# Mutations at the interface of a minibinder with an OmpA family protein

An arginine projecting from a helix was the most distinctive residue of the binding site, where acidic, polar and aromatic side chains of the starting design converged on it. The target was an OmpA family protein from Chitinophagaceae, possibly a single domain of it, and the binder was a 63-residue miniprotein. No experiment supports the structures or outcomes described here; all were computed.

Target sequence: MRMTSKAVYYILALSIVLAACKGMTKTQKGAIIGTTGGAAVGAVIGRASGNTALGTIIGAAVGGTAGVLIGKKMDKQAEEIKKDVPNAKVERVGEGIEIEFESKVLFDYDQAGLKSEAKTSLNEFVSILKKYPDTNIEIQGHTDNKGSDAYNDGLSQRRANSVMMYLIDRGIPNSRMNPRAMGENHPKYSNDTEEGRAQNRRVEFLITANEKMKSDAKKEAGSGQ

Starting binder sequence: EDYYSMNDKEMKEYLTELLDNDPEFAKGFKKYLKKKGLKFSPDIDEQLFTALWDFYVEQRLAQ

Backbone model:
Amino acid sequence: MRMTSKAVYYILALSIVLAACKGMTKTQKGAIIGTTGGAAVGAVIGRASGNTALGTIIGAAVGGTAGVLIGKKMDKQAEEIKKDVPNAKVERVGEGIEIEFESKVLFDYDQAGLKSEAKTSLNEFVSILKKYPDTNIEIQGHTDNKGSDAYNDGLSQRRANSVMMYLIDRGIPNSRMNPRAMGENHPKYSNDTEEGRAQNRRVEFLITANEKMKSDAKKEAGSGQ
Amino acid sequence: EDYYSMNDKEMKEYLTELLDNDPEFAKGFKKYLKKKGLKFSPDIDEQLFTALWDFYVEQRLAQ
């Protein structure tokens, strides 16, 4: 019998989220939770666990039967992205989707302007985002550990902004998107080899259910129970 | 033409030209820098370039 690391993370992250809410003083009256929402709380958990994508997705999770229903809808969306979006690495994570593009696919070295070739992949991605409109999208720029932290923060921010503005120009509402500069501070791969550094130089998209998708799933779960 | 495809040199030149030639953009950027606790310099380093790009994006989104 095996217990998956995803199941362990869901249980632990739920406990941490509940504890974090109760551990806050009245003087922290929604400055972190009430104004930033579940994605910000999940990002804090992700940094503590060393996986920002996992923390962001768990922070937005519904759980239970409704969470299973959300996951099924996300399976369908993820399979379409895998099929139709060139150069995307796609992983289903809990109730969400993590998508990676290595930076060399989207940008020239040390540049934040999108390559012509990047637009092919991003246009296919836009088509799917329009087909499935009831999601939130976090856009994370990541670097390897070469260069200063300040330089890598700036570059990752400019790259996330370029991607976001391209998606807006292609019809994705600004309200669905949240760009984030992660710099070098959240490696997913080893920085000790060039192969790992190349994979750390990436843009991640984190797809989560919006409030309408969550409400619909809860209604569907309730009607079957 | 489409700014998200400009290389960093082209983007820096474009934004610097906006800053030099549009007084309302320049005033807005000065206010933005004050909110961020940053100081303007005629030598646009990486930090100031990123701030200028962010401010431009905010202006576009406010349209």

The binder met this arginine, Arg158, and the surrounding surface through its N-terminal loop, the start of helix 1 and one face of helix 3. Each step introduced mutations into the template, meaning the best design at that point, and was judged against it.

## The N-terminal loop and helix 1

Step 1 introduced S5G at a loop serine that hydrogen-bonded to target Lys119. The predicted effect on binding was negative. The variant could not be placed on the target with confidence, so its contacts were unknown. Glycine lacks the hydroxyl and makes a backbone more flexible, and either change could have loosened the loop.

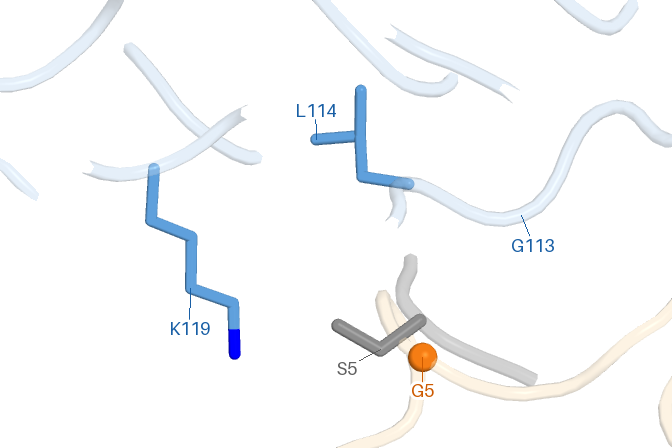
S5G near target Gly113, Leu114 and Lys119, with the old side chain in gray, the new one in orange and target residues in blue. Dashes in these pictures mark polar contacts in a single prediction; only those that persist from model to model count as bonds in the text.

Step 2 made D8M in helix 1. Binder Asp8 had formed a salt bridge with target Arg158, hydrogen-bonded to the backbone of Ala112, and lain against Gln111 with a backbone hydrogen bond. The mutation was predicted to destabilize the complex, and no reliable binding geometry emerged. Methionine probably could not replace a carboxylate that linked the target's loop to its arginine.

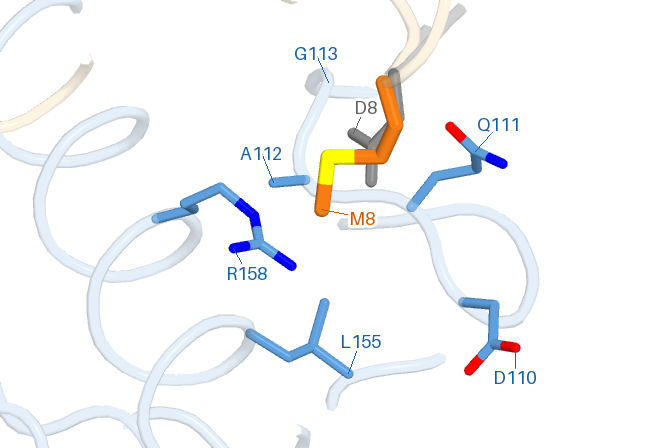
D8M beside the target loop from Asp110 to Gly113, with Leu155 and Arg158.

## Helix 3 and the adjoining loop

Step 3 tested D54E. Binder Asp54 had rested against target Gln157 and hydrogen-bonded to both Gln157 and Asn161. The variant was expected to keep the affinity of the template, and was not adopted. The longer glutamate only grazed these amides, which suggested that the hydrogen bonds contributed little net stability.

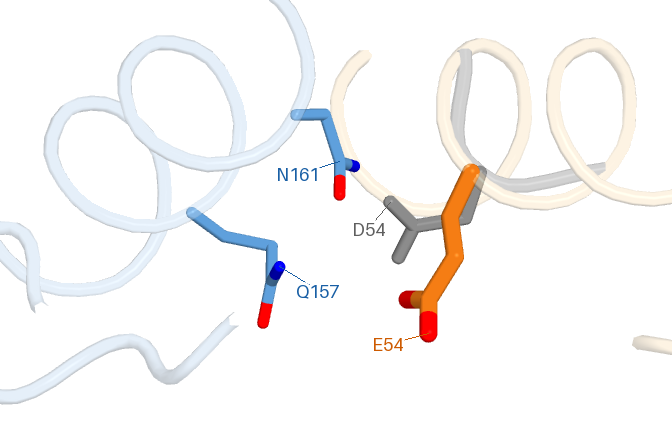
D54E with target Gln157 and Asn161.

Step 4 introduced T50N where the threonine had contacted target Gly154 and Gln157 and hydrogen-bonded to Arg158. The binder was predicted to engage the target as before, and the template was retained. Asparagine gave up the Gln157 contact but kept the others, so a small hydrogen-bond acceptor appeared sufficient.

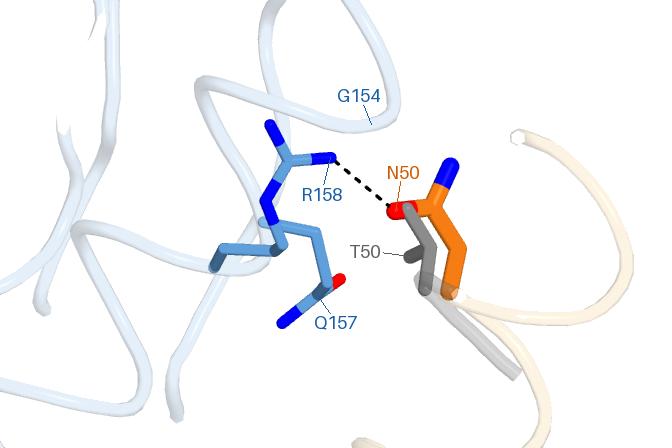
T50N with target Gly154, Gln157 and Arg158.

Step 5 combined S5L and D54Y, replacing the binder's partners for target Lys119 and for Gln157 and Asn161, respectively. In the prediction, this variant bound far less avidly than the template. Its position on the target was uncertain. Both mutations put bulkier, more hydrophobic groups at polar contacts, a plausible cause, although their shares could not be separated.

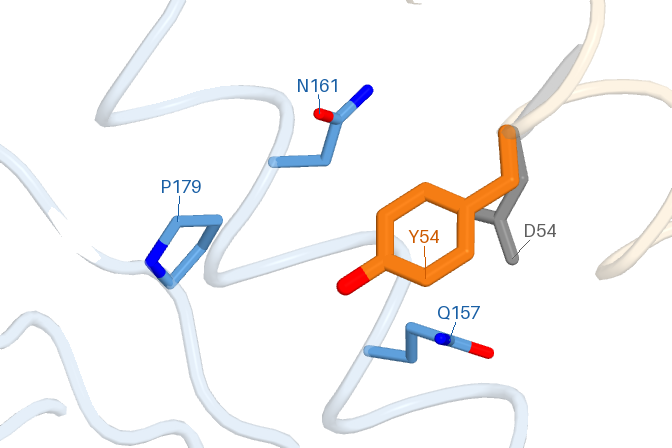
D54Y with target Gln157, Asn161 and Pro179.

Step 6 made Y3F at a loop tyrosine that lay against target Met165. The computed effect on binding was positive, and the variant became the template. Phe3 kept the same contact, so the contacts alone did not explain the gain. A ring without a hydroxyl may simply have suited the nonpolar methionine better.

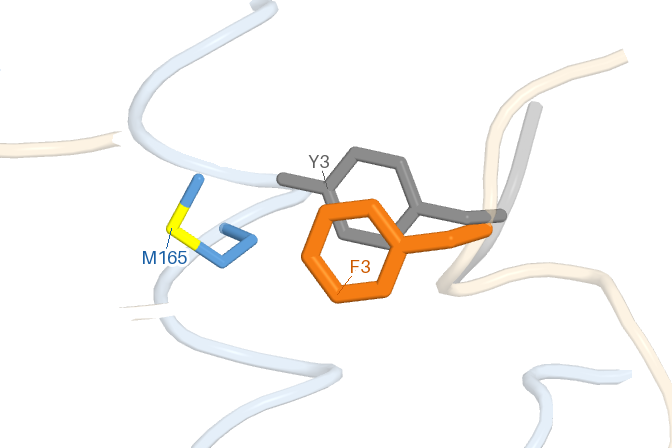
Y3F with target Met165.

Step 7 paired D54E with L61E. In the template, Asp54 contacted target Gln157 and hydrogen-bonded to Asn161, while Leu61 lay against Met165 and Asn174. The pair was predicted to destabilize the complex severely. No dependable model of the bound state was obtained. Because D54E alone had been neutral on the earlier template, L61E was the likelier cause, perhaps through placing a charge against a largely nonpolar patch.

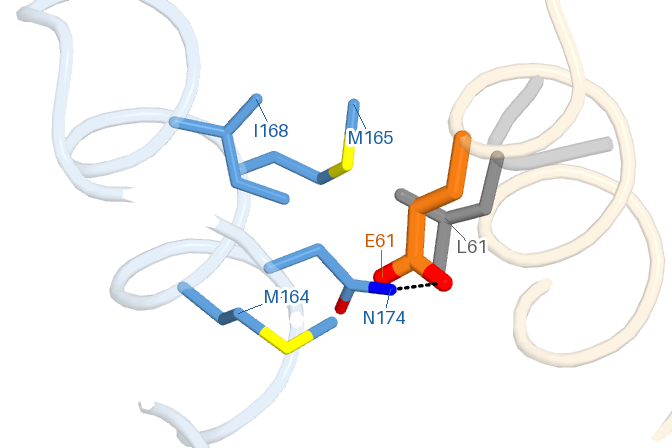
L61E with target Met164, Met165, Ile168 and Asn174.

Step 8 introduced W53F in helix 3, where the tryptophan had contacted target Ala112 and Arg158. The variant was predicted to gain substantial affinity and became the template, carrying Y3F with it. Phe53 left Ala112 and lay along Arg158, Asn161 and Met165, while binder Arg60 gained a salt bridge with target Asp169. The smaller ring may have allowed helix 3 to settle more favorably along the target helix.

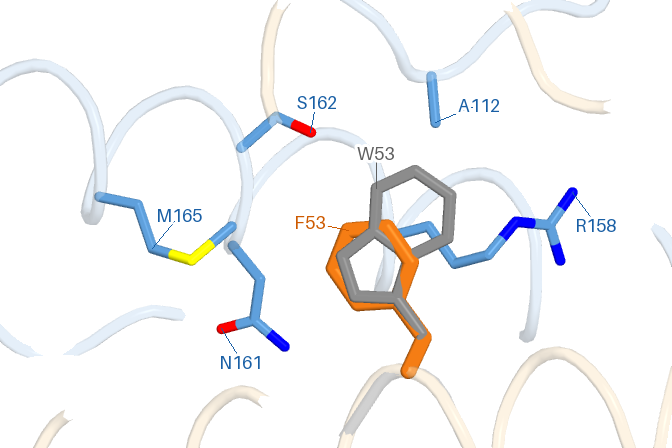
W53F with target Ala112, Arg158, Asn161, Ser162 and Met165.

## The surroundings of Arg158 and Asp169

Step 9 combined E1R and F49A. Binder Glu1 had only brushed target Asp169, whereas Phe49 had rested against Arg158. The modelled binder associated much less readily with the target. Neither new residue held a persistent contact. Loss of the ring, which could cover the arginine and support the binder's own fold, seemed the more probable explanation, but neither mutation was tested alone.

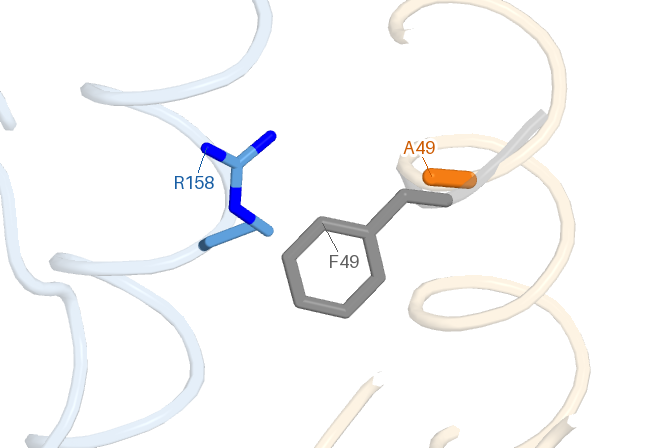
F49A with target Arg158.

Step 10 made Y4E and E46M. Binder Tyr4 had formed a backbone-to-backbone hydrogen bond with target Leu114, contacted Ser162, Met165, Tyr166 and Asp169, and hydrogen-bonded to Asp169. Glu46 had lain against target Tyr151 and formed a salt bridge with Arg158. The variant was expected to bind less avidly than the template.

Glu4 kept the backbone bond and most contacts but brought its negative charge close to Asp169. Met46 retained only the Tyr151 contact, and binder Tyr56 newly met Met165. Replacing a hydrogen bond with charge repulsion at position 4 was a plausible cause, although this step did not isolate it.

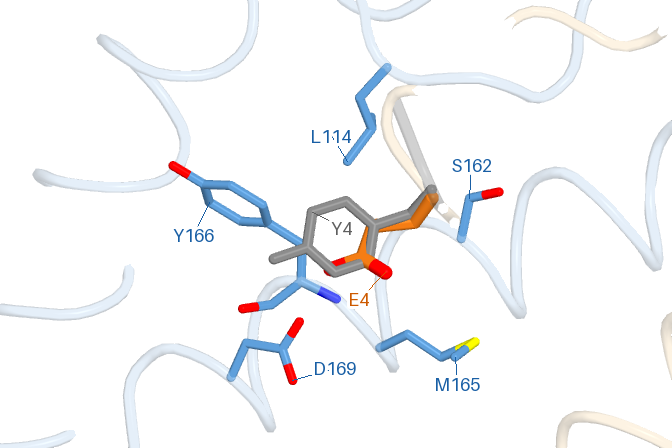
Y4E with target Leu114, Ser162, Met165, Tyr166 and Asp169.

Step 11 tested F49Y at the ring lying against target Arg158. The predicted effect on binding was neutral, and the template stood. Tyr49 made the same contact, suggesting that either ring could serve and that the hydroxyl added nothing useful.

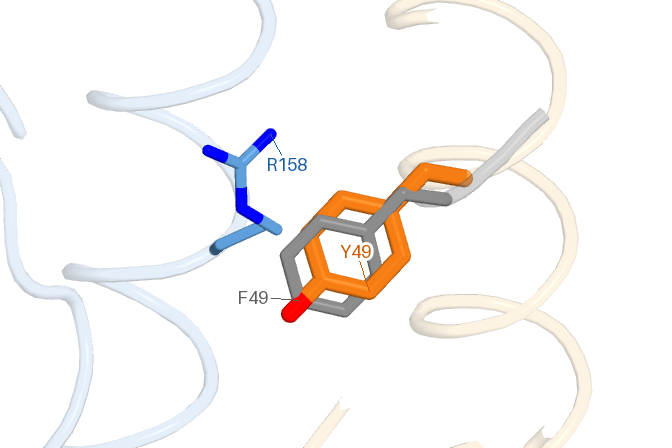
F49Y with target Arg158.

Step 12 introduced E46S, removing the glutamate that contacted target Tyr151 and paired with Arg158. The computed stability of the complex was essentially unchanged, and the mutation was not kept. Ser46 still met Tyr151, and binder Thr50 gained a contact with Arg158. The lost salt bridge thus appeared dispensable, possibly because Asp8 also served the arginine. In hindsight, this pointed toward Y4E as the main liability in step 10.

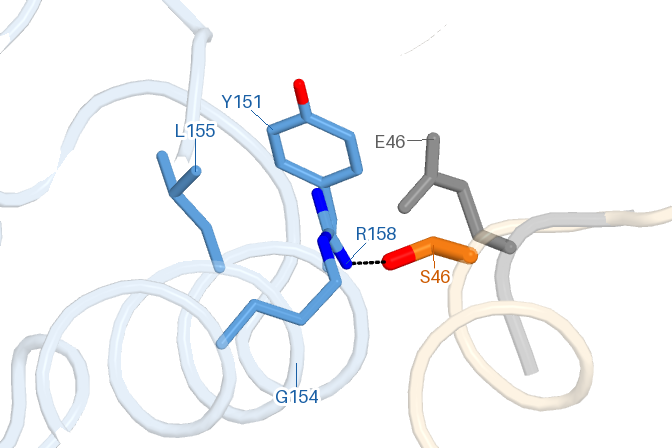
E46S with target Tyr151, Gly154, Leu155 and Arg158.

## The loop and the margins of the site

Step 13 made M6L at a loop residue that only skimmed target Gly113. The variant was predicted to retain the affinity of the template, which remained in place. Leucine was equally peripheral, so the exchange probably altered little at the interface.

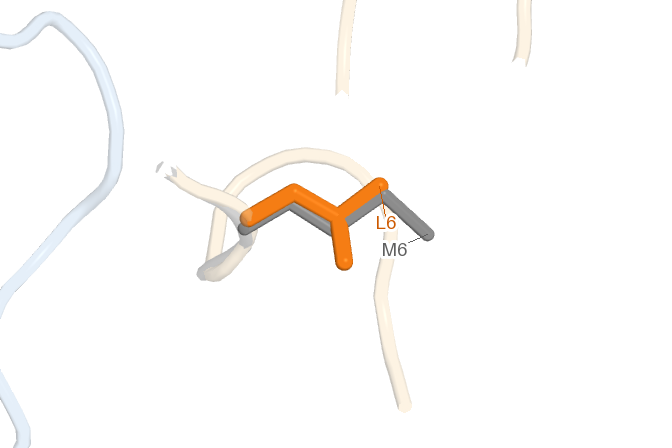
M6L, with no target residue near enough to be drawn.

Step 14 combined Y4F with F53W. Binder Tyr4 had hydrogen-bonded to target Leu114 and Asp169 and contacted Ser162, Met165 and Tyr166, while Phe53 had lain along Arg158, Asn161 and Met165. The binder was predicted to engage the target far less readily.

Phe4 kept the backbone bond but lost the Asp169 hydrogen bond and the Ser162 contact. Trp53 returned to Ala112 and Arg158. The binder's Arg60 salt bridge with Asp169 and its Asp54 hydrogen bond to Gln157 disappeared, although Ser5 gained a bond to the Leu114 backbone. Reversing step 8 probably accounted for much of the decline, leaving the cost of the missing hydroxyl unresolved.

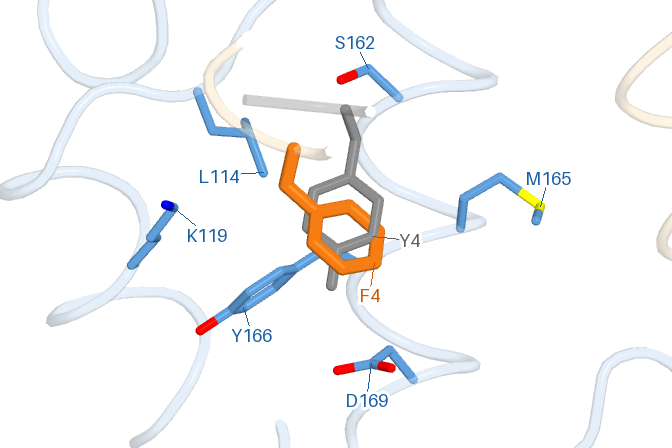
Y4F with target Leu114, Lys119, Ser162, Met165, Tyr166 and Asp169.

Step 15 paired D2E with E46D. Binder Asp2, initially salt-bridged to target Lys119, had no lasting contact in the current template, while Glu46 met Tyr151 and paired with Arg158. The variant was predicted to bind more avidly and became the template. Asp46 preserved both interactions, Glu2 lightly touched Lys119, Asp169 and Arg170, and binder Tyr4 gained a hydrogen bond to Arg170. A better-seated loop or a shorter, less mobile salt bridge could have helped, but neither mutation could be credited alone.

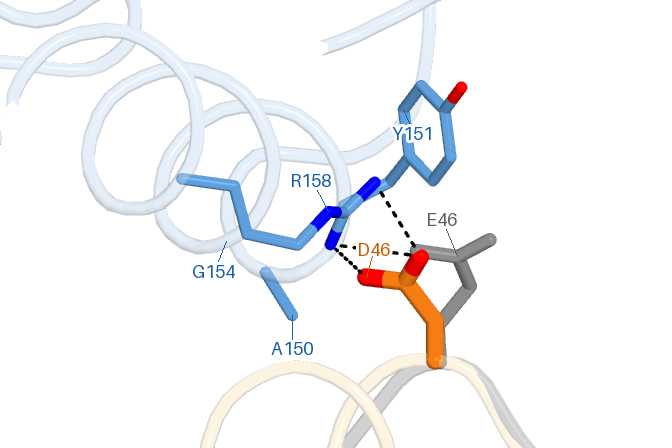
E46D with target Ala150, Tyr151, Gly154 and Arg158.

Step 16 tested E2Q at the glutamate that brushed target Lys119, Asp169 and Arg170. The computed effect on binding was neutral, so Glu2 was kept. Gln2 grazed only Asp169, and the hydrogen bond from binder Tyr4 to Arg170 was lost. Neither that bond nor the charge at position 2 therefore seemed necessary.

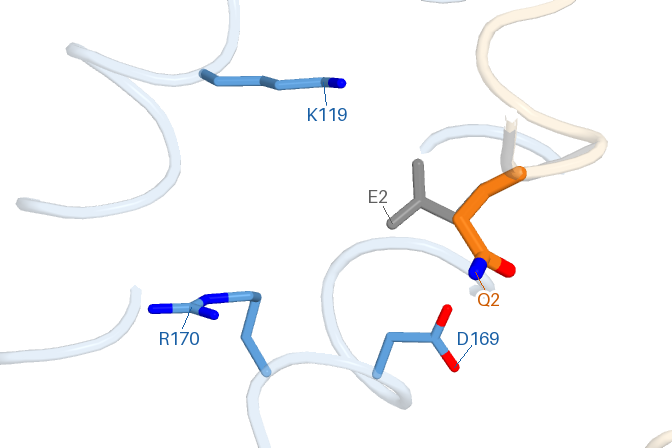
E2Q with target Lys119, Asp169 and Arg170.

Step 17 repeated M6L on the updated template, where Met6 still lay at the fringe of target Gly113. The mutation was predicted to leave the complex about as stable as before and was not adopted. Leu6 made the same marginal contact, again suggesting a minor role for this side chain.

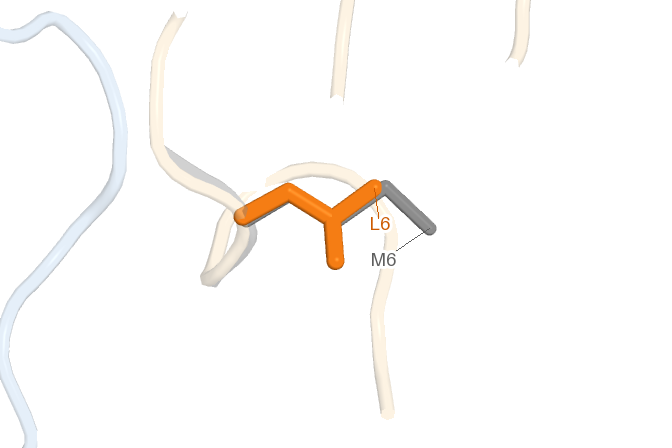
M6L on the updated template, with no target residue within drawing range.

## The complete interface

The best design was the template from step 15, carrying D2E, Y3F, E46D and W53F. Its predicted binding was far better than that of the starting design, and its interface was modelled with confidence.

Final binder sequence: EEFYSMNDKEMKEYLTELLDNDPEFAKGFKKYLKKKGLKFSPDIDDQLFTALFDFYVEQRLAQ

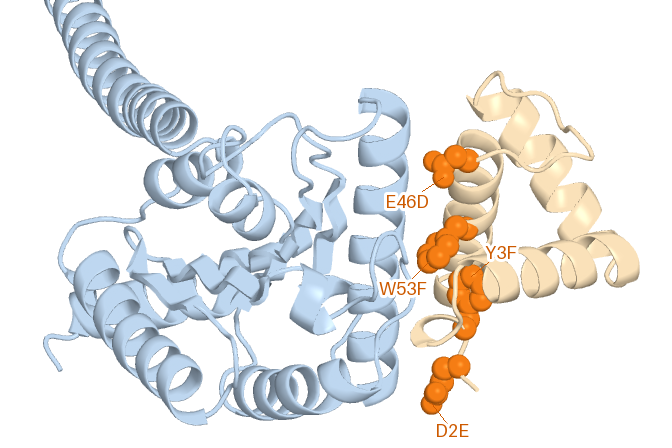
The final complex, with the target in pale blue, the binder in pale orange and side chains that differ from the start as orange spheres.

The predictions favored surrounding target Arg158 with a carboxylate at binder position 8, an aromatic ring at 49 and a small hydrogen-bond acceptor at 50. Position 46 was more permissive: aspartate was retained, but serine had matched glutamate. Phenylalanine rather than tryptophan at 53 gave the largest predicted gain.

Toward target Met165 and Asn174, the favored surface was nonpolar, comprising binder Phe3, Val57 and Leu61, although Val57 was never varied. Target Asp169 was met by the hydroxyl of binder Tyr4 and the positive charge of Arg60, while the Tyr4 backbone paired with target Leu114. Serine remained preferred at binder position 5, and either acid served at 54.

The predictions argued against glycine at 5, methionine at 8 and tryptophan at 53. With less certainty, because these mutations came in pairs, they also disfavored negative charge at 4 or 61, loss of the ring at 49, and bulky hydrophobic residues at 5 and 54.